# An antibody Fv against a Leptospira PIN domain toxin

The starting design is an antibody Fv modelled against a PIN domain protein from Leptospira, the toxin component of a toxin-antitoxin system. Both antibody chains reach the target, with CDR-H2 and CDR-L3 meeting around one helix and other loops resting on the surface nearby.

Target sequence: MPANLLADGNVDIRIVRELGNFGYIVHSISEDYKGLSDYQIIQLAKRLDSVILTLDKDFGEWVFSHKEDSLGVIFLRYDAKEYQKITVSLTKLLELHDVNLKGKFAILTLTKVRIREIHL

Starting design: VH: QVQLVQSGAEVKKPGSSVKVSCKASGGDLGRAIISWVRQAPGQGLEYLGEVILRSGKTNYNKKFKGRVTITADKSTSTAYMELSSLRSEDTAVYYCARGNGIRAFVPEQKYYWGQGTMVTVSS VL: DVVMTQSPLSLPVTLGQPASISCRSSQSELHSNVNNQLNWFQQRPGQSPRRLIYKVSNRDSGVPDRFSGSGSGTDFTLKISRVEAEDVGVYYCMQWNPTTDTFGQGTKLEIK

The two are predicted to dock like this:
């Protein structure tokens, strides 16, 4: 069963649309929850049972420093003009790790995935 | 068309439990979050908790401290609310309600309510 | 715990006159960025509630434009510019936050 996603405000809306077209359930901070703090985004992700999607490395560091091991975080690193390619990489990641991304921090580029346990 | 259909009225004795069902249909059931709200006679609305139909993940109002158990059966798109150790103060209409959740592509425009289930607790 | 306090609890109004309902949140002004997740519901006699207003001031589809919401910080208001007979019922504010939903006590609107 694919994981639900909560897209942080820095995630390109075109990525959110493409994921929705692929059938993923994607909640969007930029569309419905503008102005939430990082702490509030984390609380919302827990309530919505969602893996956080973000371009903000500092947000991922916050999750590690607070040991939020009930959450999953996917950090995207890509050139903005290649949003379609990173979306394809993201769908491959989600199909491979969909129910097991909670408690993990994934760094995703066009060609590579690095996954770490948050609990460490 | 989004619909929420609840189970019928119940009469219960103090100390027993009640389980109310709420069947959801229509709309995007993948995003469905079913909330439970009650209303005692002549009183206001009180949030009890919620469940995500797809995952069964729950969120509870702390006031009810383990007396409320909310579950979901995703195969039938049905949410359940069970209230245990019933007291006369639990006499109320119990509503389920559904927002469409937050969708990237179809903004939430409405909030839908079931017809309500009267639960009467009397000796 | 967040408490939503409505005022007045009972509101008799003459047909055609304006009505105003206040709602105050106990949630600190430091959380003002989520205090705007404030909704208004109407419950007509014998009916299930329906949402009128979301995010302080946005009307749901099908809600007459005589209903308006406003406010910021911890203080919010629902106004009815010209009360009609069909407006009889109880009005609730509800504040959403990332962890829970909290209703006000309700305001009973009656035609005098």
């Amino acid at each position: 069963m694919p994981a639900n996603l909560l897209a942080d405000g820095n995630v390109d809306i075109r990525i959110v649309r493409e994921l929705g077209n692929f059938g993923y359930i994607v909640h969007s901070i930029s569309e419905d929850y503008k102005g939430l703090s990082d702490y509030q985004i984390i609380q919302l992700a827990k309530r919505l049972d969602s893996v956080i999607l973000t371009l903000d490395k500092d947000f991922g560091e916050w999750v590690f420093s607070h040991k939020e091991d009930s959450l999953g975080v996917i950090f995207l690193r890509y050139d903005a003009k290649e949003y379609q390619k990173i979306t394809v990489s993201l769908t491959k990641l989600l199909e491979l790790h969909d129910v097991n991304l909670k408690g993990k921090f994934a760094i995703l580029t066009l060609t590579k995935v690095r996954i770490r346990e948050i609990h460490l | 068309q989004v619909q929420l259909v609840q189970s019928g009225a119940e009469v219960k004795k103090p100390g027993s439990s009640v389980k109310v069902s709420c069947k959801a249909s229509g709309g995007d059931l993948g995003r469905a979050i079913i909330s439970w709200v009650r209303q005692a006679p002549g009183q206001g609305l009180e949030y009890l908790g919620e469940v995500i139909l797809r995952s069964g993940k729950t969120n509870y109002n702390k006031k009810f401290k383990g007396r409320v158990t909310i579950t979901a059966d995703k195969s039938t798109s049905t949410a359940y609310m069970e209230l245990s150790s019933l007291r006369s103060e639990d006499t109320a209409v119990y509503y389920c309600a559904r927002g469409n959740g937050i969708r990237a592509f179809v903004p939430e425009q409405k909030y839908y309510w079931g017809q309500g289930t009267m639960v009467t607790v009397s000796s | 715990d967040v408490v939503m306090t409505q005022s007045p609890l009972s509101l008799p109004v003459t047909l055609g006159q304006p009505a105003s309902i206040s709602c105050r949140s106990s949630q600190s002004e430091l959380h003002s960025n989520v205090n705007n997740q404030l909704n208004w519901f109407q419950q007509r006699p014998g009916q299930s509630p329906r949402r009128l207003i979301y995010k302080v001031s946005n009307r749901d589809s099908g809600v007459p434009d005589r209903f308006s919401g406003s406010g910021s910080g911890t203080d919010f208001t629902l106004k009815i510019s010209r009360v009609e007979a069909e407006d009889v019922g109880v009005y609730y504010c509800m504040q959403w936050n990332p962890t829970t939903d909290t209703f006000g006590q309700g305001t009973k609107l009656e035609i005098k």

Binder residues carry the prefix H: for the heavy chain or L: for the light chain, and target residues have no prefix. Numbering runs sequentially along each chain, without a standard antibody scheme.

The target's R47 forms salt bridges with H:E50 and L:D101 and a hydrogen bond with the backbone of L:N97. Beside it, CDR-H2 covers K46, L48 and D49, while CDR-L3 lies against Y33, Q40, Q43 and L44. Farther out, CDR-L1 meets the loop containing G35 and L36, and CDR-H3 reaches a second helix at V16, R17 and G20.

All structures here are computed, and every verdict on binding comes from a prediction, not a measurement. Each design makes one substitution in the reference, meaning the best design so far, which at first is the starting Fv.

## CDR-H2 and the surface around R47

H:N59P scores far below the reference. The original asparagine in CDR-H2 only grazes R47, so there is little direct contact to lose. Proline removes a backbone NH and restricts the chain's shape, which may disturb the neighboring residues, but the design has no reliable pose to confirm this.

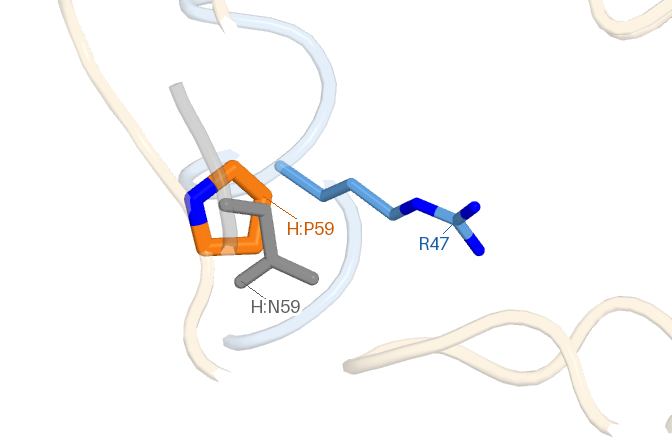
H:N59P beside R47, with the old side chain in gray, the new one in orange and the target in blue. Dashes in these pictures mark polar contacts in a single prediction; some don't hold up in repeat predictions, and the text doesn't count them.

H:K57Y is also strongly disfavored by the calculation. The lysine donates a hydrogen bond to the backbone of K46 and lies against D49. The tyrosine design cannot be placed with confidence, but a rigid, neutral ring is plausibly a poor replacement for a flexible, positive side chain next to an aspartate.

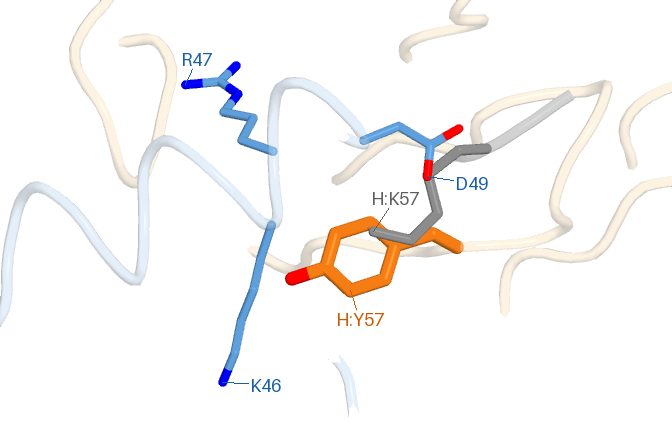
H:K57Y with target residues K46, R47 and D49.

H:E50Q comes out far behind in the prediction. Glutamine keeps roughly the shape of glutamate but lacks the charge that makes the salt bridge to R47. Although the new pose is uncertain, so large a penalty for so small a change suggests that the charge itself matters.

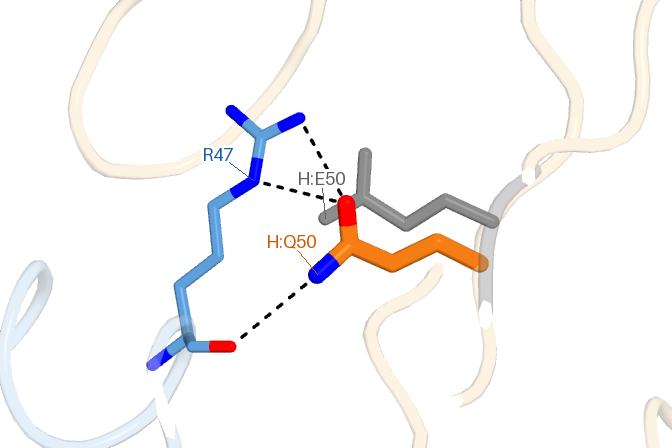
H:E50Q next to the target's R47.

H:N59D is computed to be unfavorable, though less so than proline. With the asparagine already near R47, an acid might seem a natural partner, yet no dependable pose emerges. One possibility is that R47 is already served by H:E50 and L:D101, and another carboxylate mainly adds repulsion.

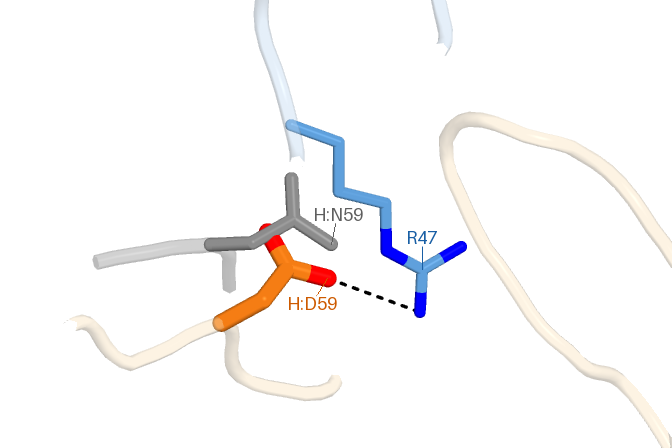
H:N59D and the nearby target residue R47.

The H:E50R design scores far below the reference. It puts a positive side chain where a negative one paired with R47. Its geometry is unresolved, but charge repulsion is a reasonable inference and agrees with the glutamine result.

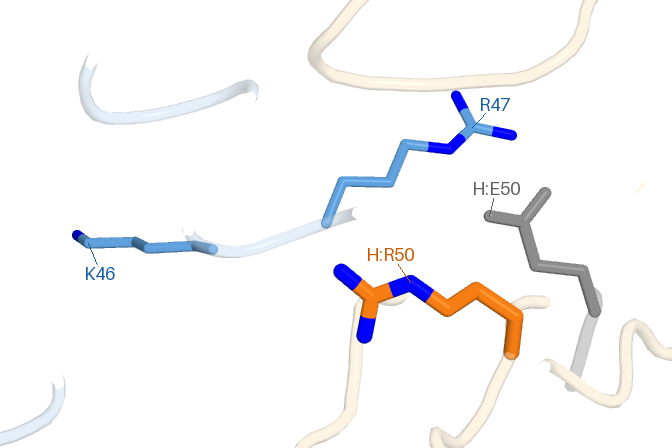
H:E50R with K46 and R47 of the target.

## The CDR-L1 and CDR-H2 flanks

L:V34G scores about level with the reference and is not carried forward. The valine in CDR-L1 rests against L36, whereas glycine makes no lasting contact with the target. This small hydrophobic contact appears to be dispensable.

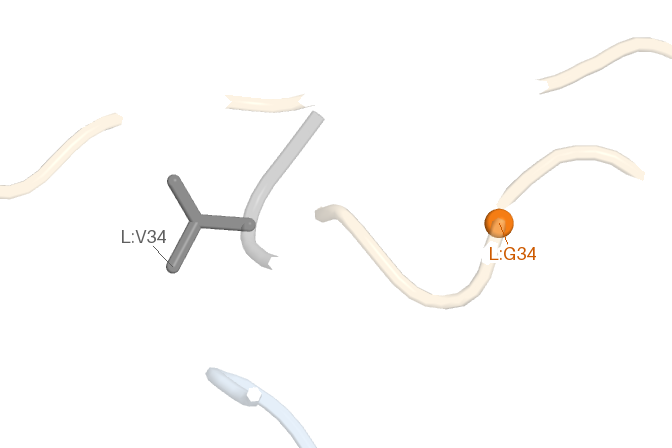
L:V34G, with the old binder laid onto the new pose and no target residue close enough to draw.

On the heavy chain, H:K57N comes out behind in the prediction, by less than tyrosine did. Asparagine can donate hydrogen bonds, but it may be too short to reach the K46 backbone, and it offers D49 no positive charge. Without a trustworthy pose, that reading is tentative. The starting design remains the reference.

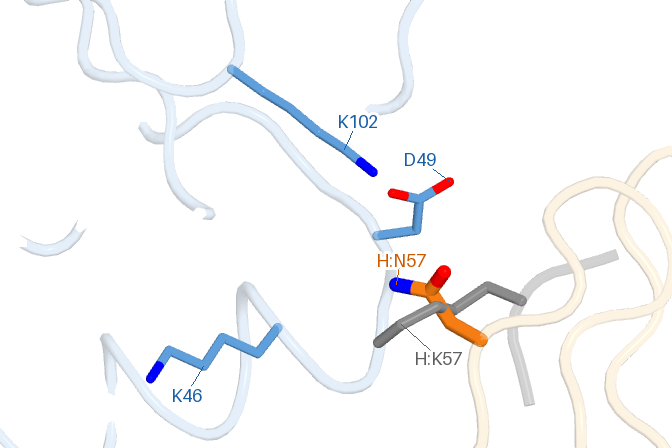
H:K57N with target residues K46, D49 and K102.

## CDR-L3 and the heavy chain beside it

L:W96I is favored by the calculation and becomes the new reference. The tryptophan in CDR-L3 sits against Y33 and L44, while the smaller isoleucine only brushes Y33 and R47.

The gains appear elsewhere. The framework residue H:Y47 now hydrogen bonds to R47, and H:R31 in CDR-H1 bonds to N4 and the backbone of P2. In exchange, H:R54 loses its own bond to P2, H:I52 leaves L48, and L:P98 leaves Q43. Removing the bulky ring may let the Fv settle into a better overall fit.

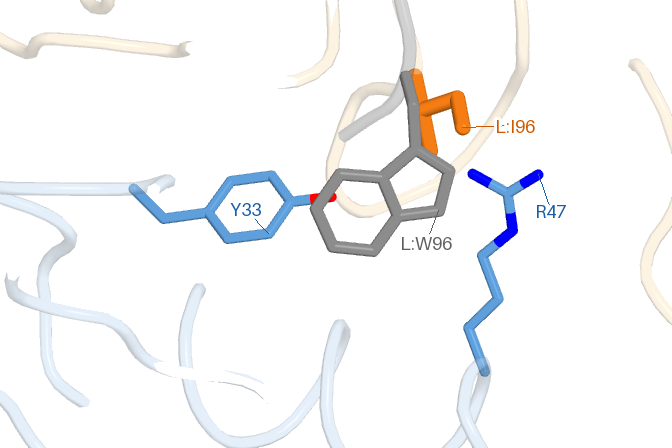
L:W96I near target residues Y33 and R47, with the old binder laid onto the new pose.

Made in this new reference, H:K57Y is again computed to be highly unfavorable. Here the lysine lies against D49 without a steady bond to K46, and tyrosine once more yields no reliable pose. That suggests lysine's charge or slender shape matters beyond the one hydrogen bond.

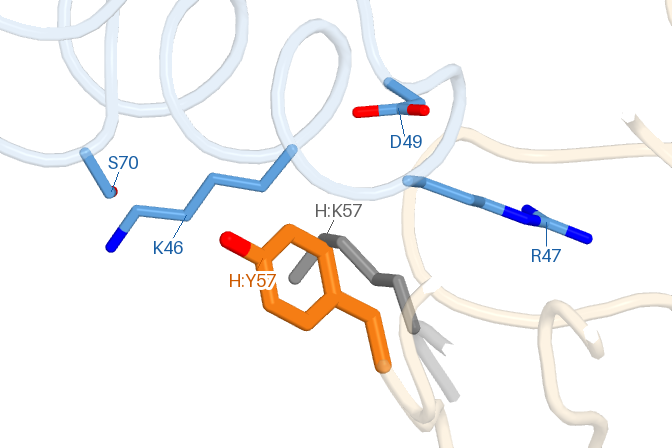
H:K57Y among target residues K46, R47, D49 and S70.

## CDR-L1 and the stretch from D32 to L36

L:V34G, now alongside L:I96, is neither favored nor disfavored, so the reference keeps its valine. A backbone-to-backbone hydrogen bond with K34 disappears, and the glycine has no consistent partner.

The pose also shifts. H:F105 gains contact with Y33 and L44, while H:R31 loses its bonds to P2 and N4, and L:N36 loses a backbone bond to D32. These changes may roughly cancel.

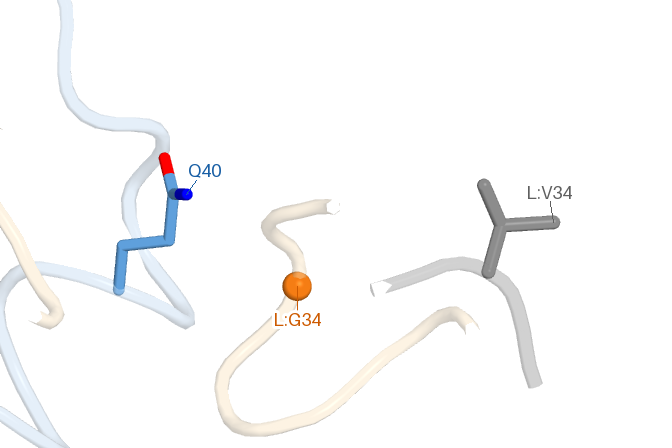
L:V34G with the target's Q40, the old binder overlaid on the new pose.

L:N33S comes out about even in the prediction and is not kept. Asparagine and serine both lie against G35, so either small polar side chain seems adequate for this part of the target loop.

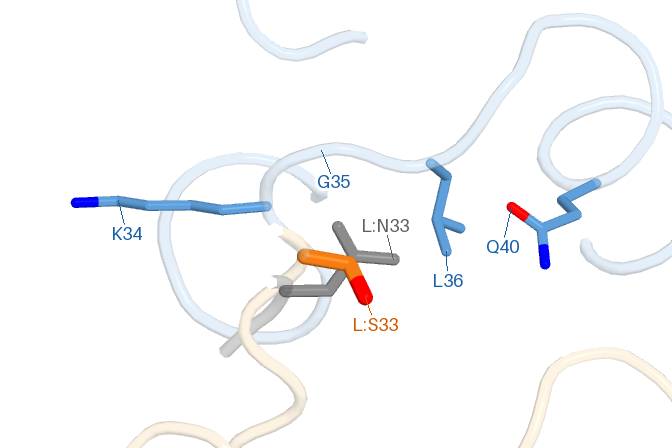
L:N33S with target residues K34, G35, L36 and Q40.

The calculation strongly disfavors L:Q37F. The glutamine hydrogen bonds to D32 and fits against both D32 and Y33. Phenylalanine cannot make that bond and would probably press a large nonpolar ring against a carboxylate, although the design gives no clear pose to inspect.

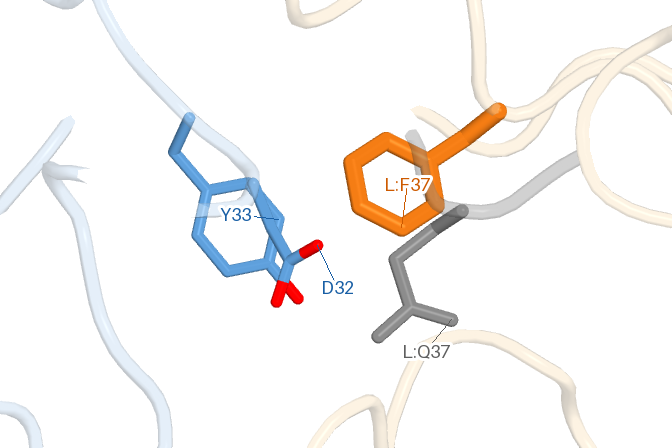
L:Q37F beside D32 and Y33 of the target.

## CDR-H3 and the surface from V16 to H27

H:F105G scores above the reference and replaces it, with L:W96I retained. The phenylalanine lies on the target helix at G20, whereas glycine makes only glancing contact with R17 and N21. Across the interface, L:H31 now rests against Q40 and hydrogen bonds to it. The local contacts do not explain the gain, but a smaller, more flexible residue may allow the rest of the Fv to seat better.

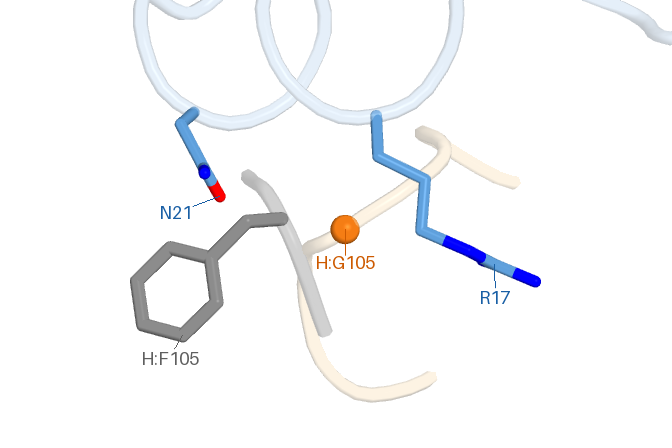
H:F105G near target residues R17 and N21, with the old binder laid onto the new pose.

H:G101L comes out far ahead in the prediction and joins the two retained substitutions in the reference. The glycine has no stable contact with the target, while leucine fits against I25 and H27, which offer an aliphatic side chain and a ring face to its branched, nonpolar tip.

Next door, the backbone of H:I102 gains hydrogen bonds to H27 and to the backbone of V26, and H:I52 regains contact with L48. The leucine probably both fills open space and holds CDR-H3 where it can pair with the target's strand.

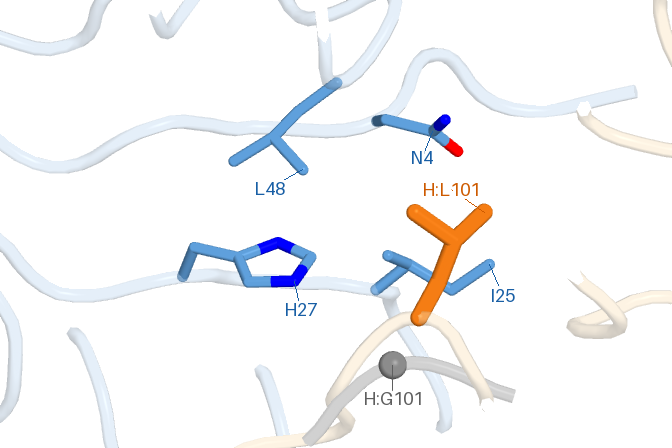
H:G101L with target residues N4, I25, H27 and L48.

## CDR-H2 at L48 and R47

H:I52V scores far below this reference. Isoleucine reaches L48, and valine, one carbon smaller, no longer holds any steady contact. CDR-H3 loosens as well: H:I102 loses its backbone bond to V26 and its packing against H27, and H:R103 leaves G23.

New hydrogen bonds from L:V34 to K34 and from L:Q37 to D32 evidently do not compensate. The isoleucine may support the placement of both heavy-chain loops.

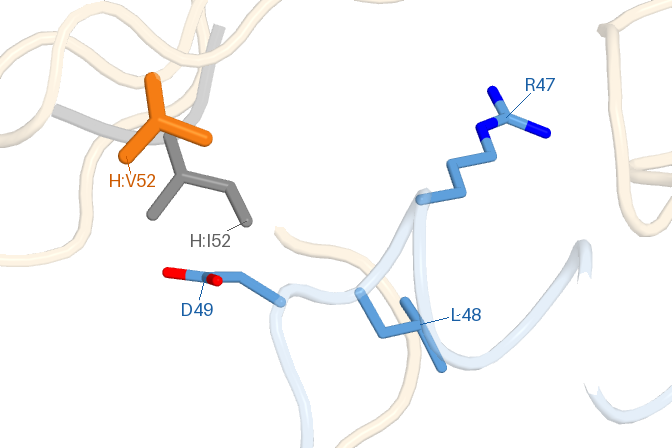
H:I52V with R47, L48 and D49 of the target.

H:N59Q is computed to be about neutral, and the reference stays as it is. Both amides lie against R47. Together with the proline and aspartate results in the starting design, this suggests that the position tolerates extra length more readily than a negative charge or a constrained backbone.

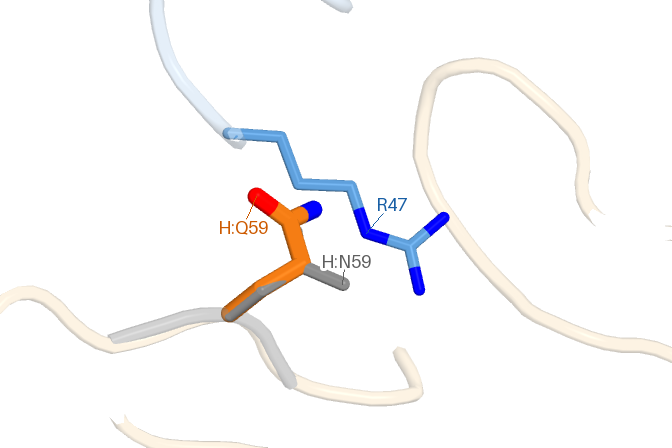
H:N59Q beside the target's R47.

## The whole interface

The best design of the series is H:G101L/H:F105G/L:W96I. It scores far above the starting design, and its interface is predicted with confidence.

Final design: VH: QVQLVQSGAEVKKPGSSVKVSCKASGGDLGRAIISWVRQAPGQGLEYLGEVILRSGKTNYNKKFKGRVTITADKSTSTAYMELSSLRSEDTAVYYCARGNLIRAGVPEQKYYWGQGTMVTVSS VL: DVVMTQSPLSLPVTLGQPASISCRSSQSELHSNVNNQLNWFQQRPGQSPRRLIYKVSNRDSGVPDRFSGSGSGTDFTLKISRVEAEDVGVYYCMQINPTTDTFGQGTKLEIK

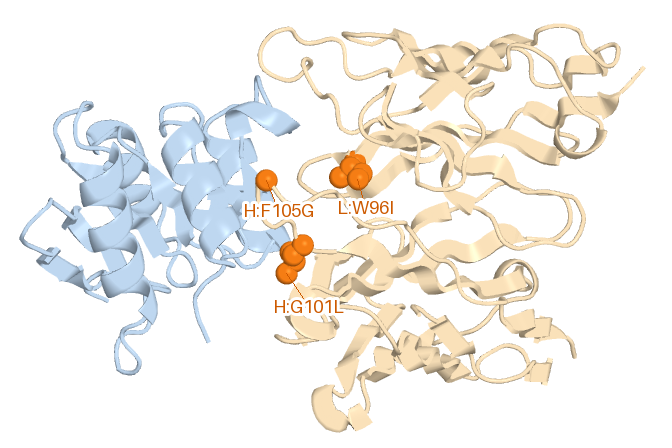
The final complex, with the target in pale blue, the binder in pale orange and the side chains that differ from the start as orange spheres.

Against this target, the predictions favor a binder that surrounds R47 with complementary groups: acids at H:50 and L:101, backed by hydrogen bonds from H:Y47 and the backbone of L:N97. Nearby, they prefer lysine at H:57, facing K46 and D49, and a neutral amide at H:59. Around D32 they favor polar partners, with glutamine retained at L:37 and a salt bridge from L:K55 in the final model.

The largest predicted gain comes from leucine at H:101, which covers I25 and H27 while the adjacent backbone pairs with V26. Isoleucine at H:52 extends this hydrophobic contact to L48. Smaller residues are preferred over the starting aromatics at L:96 and H:105, where isoleucine and glycine come out ahead, while L:33 and L:34 tolerate the substitutions tried.

The calculations argue against neutralizing or reversing the charge at H:50, shortening H:52, placing tyrosine or asparagine at H:57, putting proline or aspartate at H:59, and setting phenylalanine at L:37.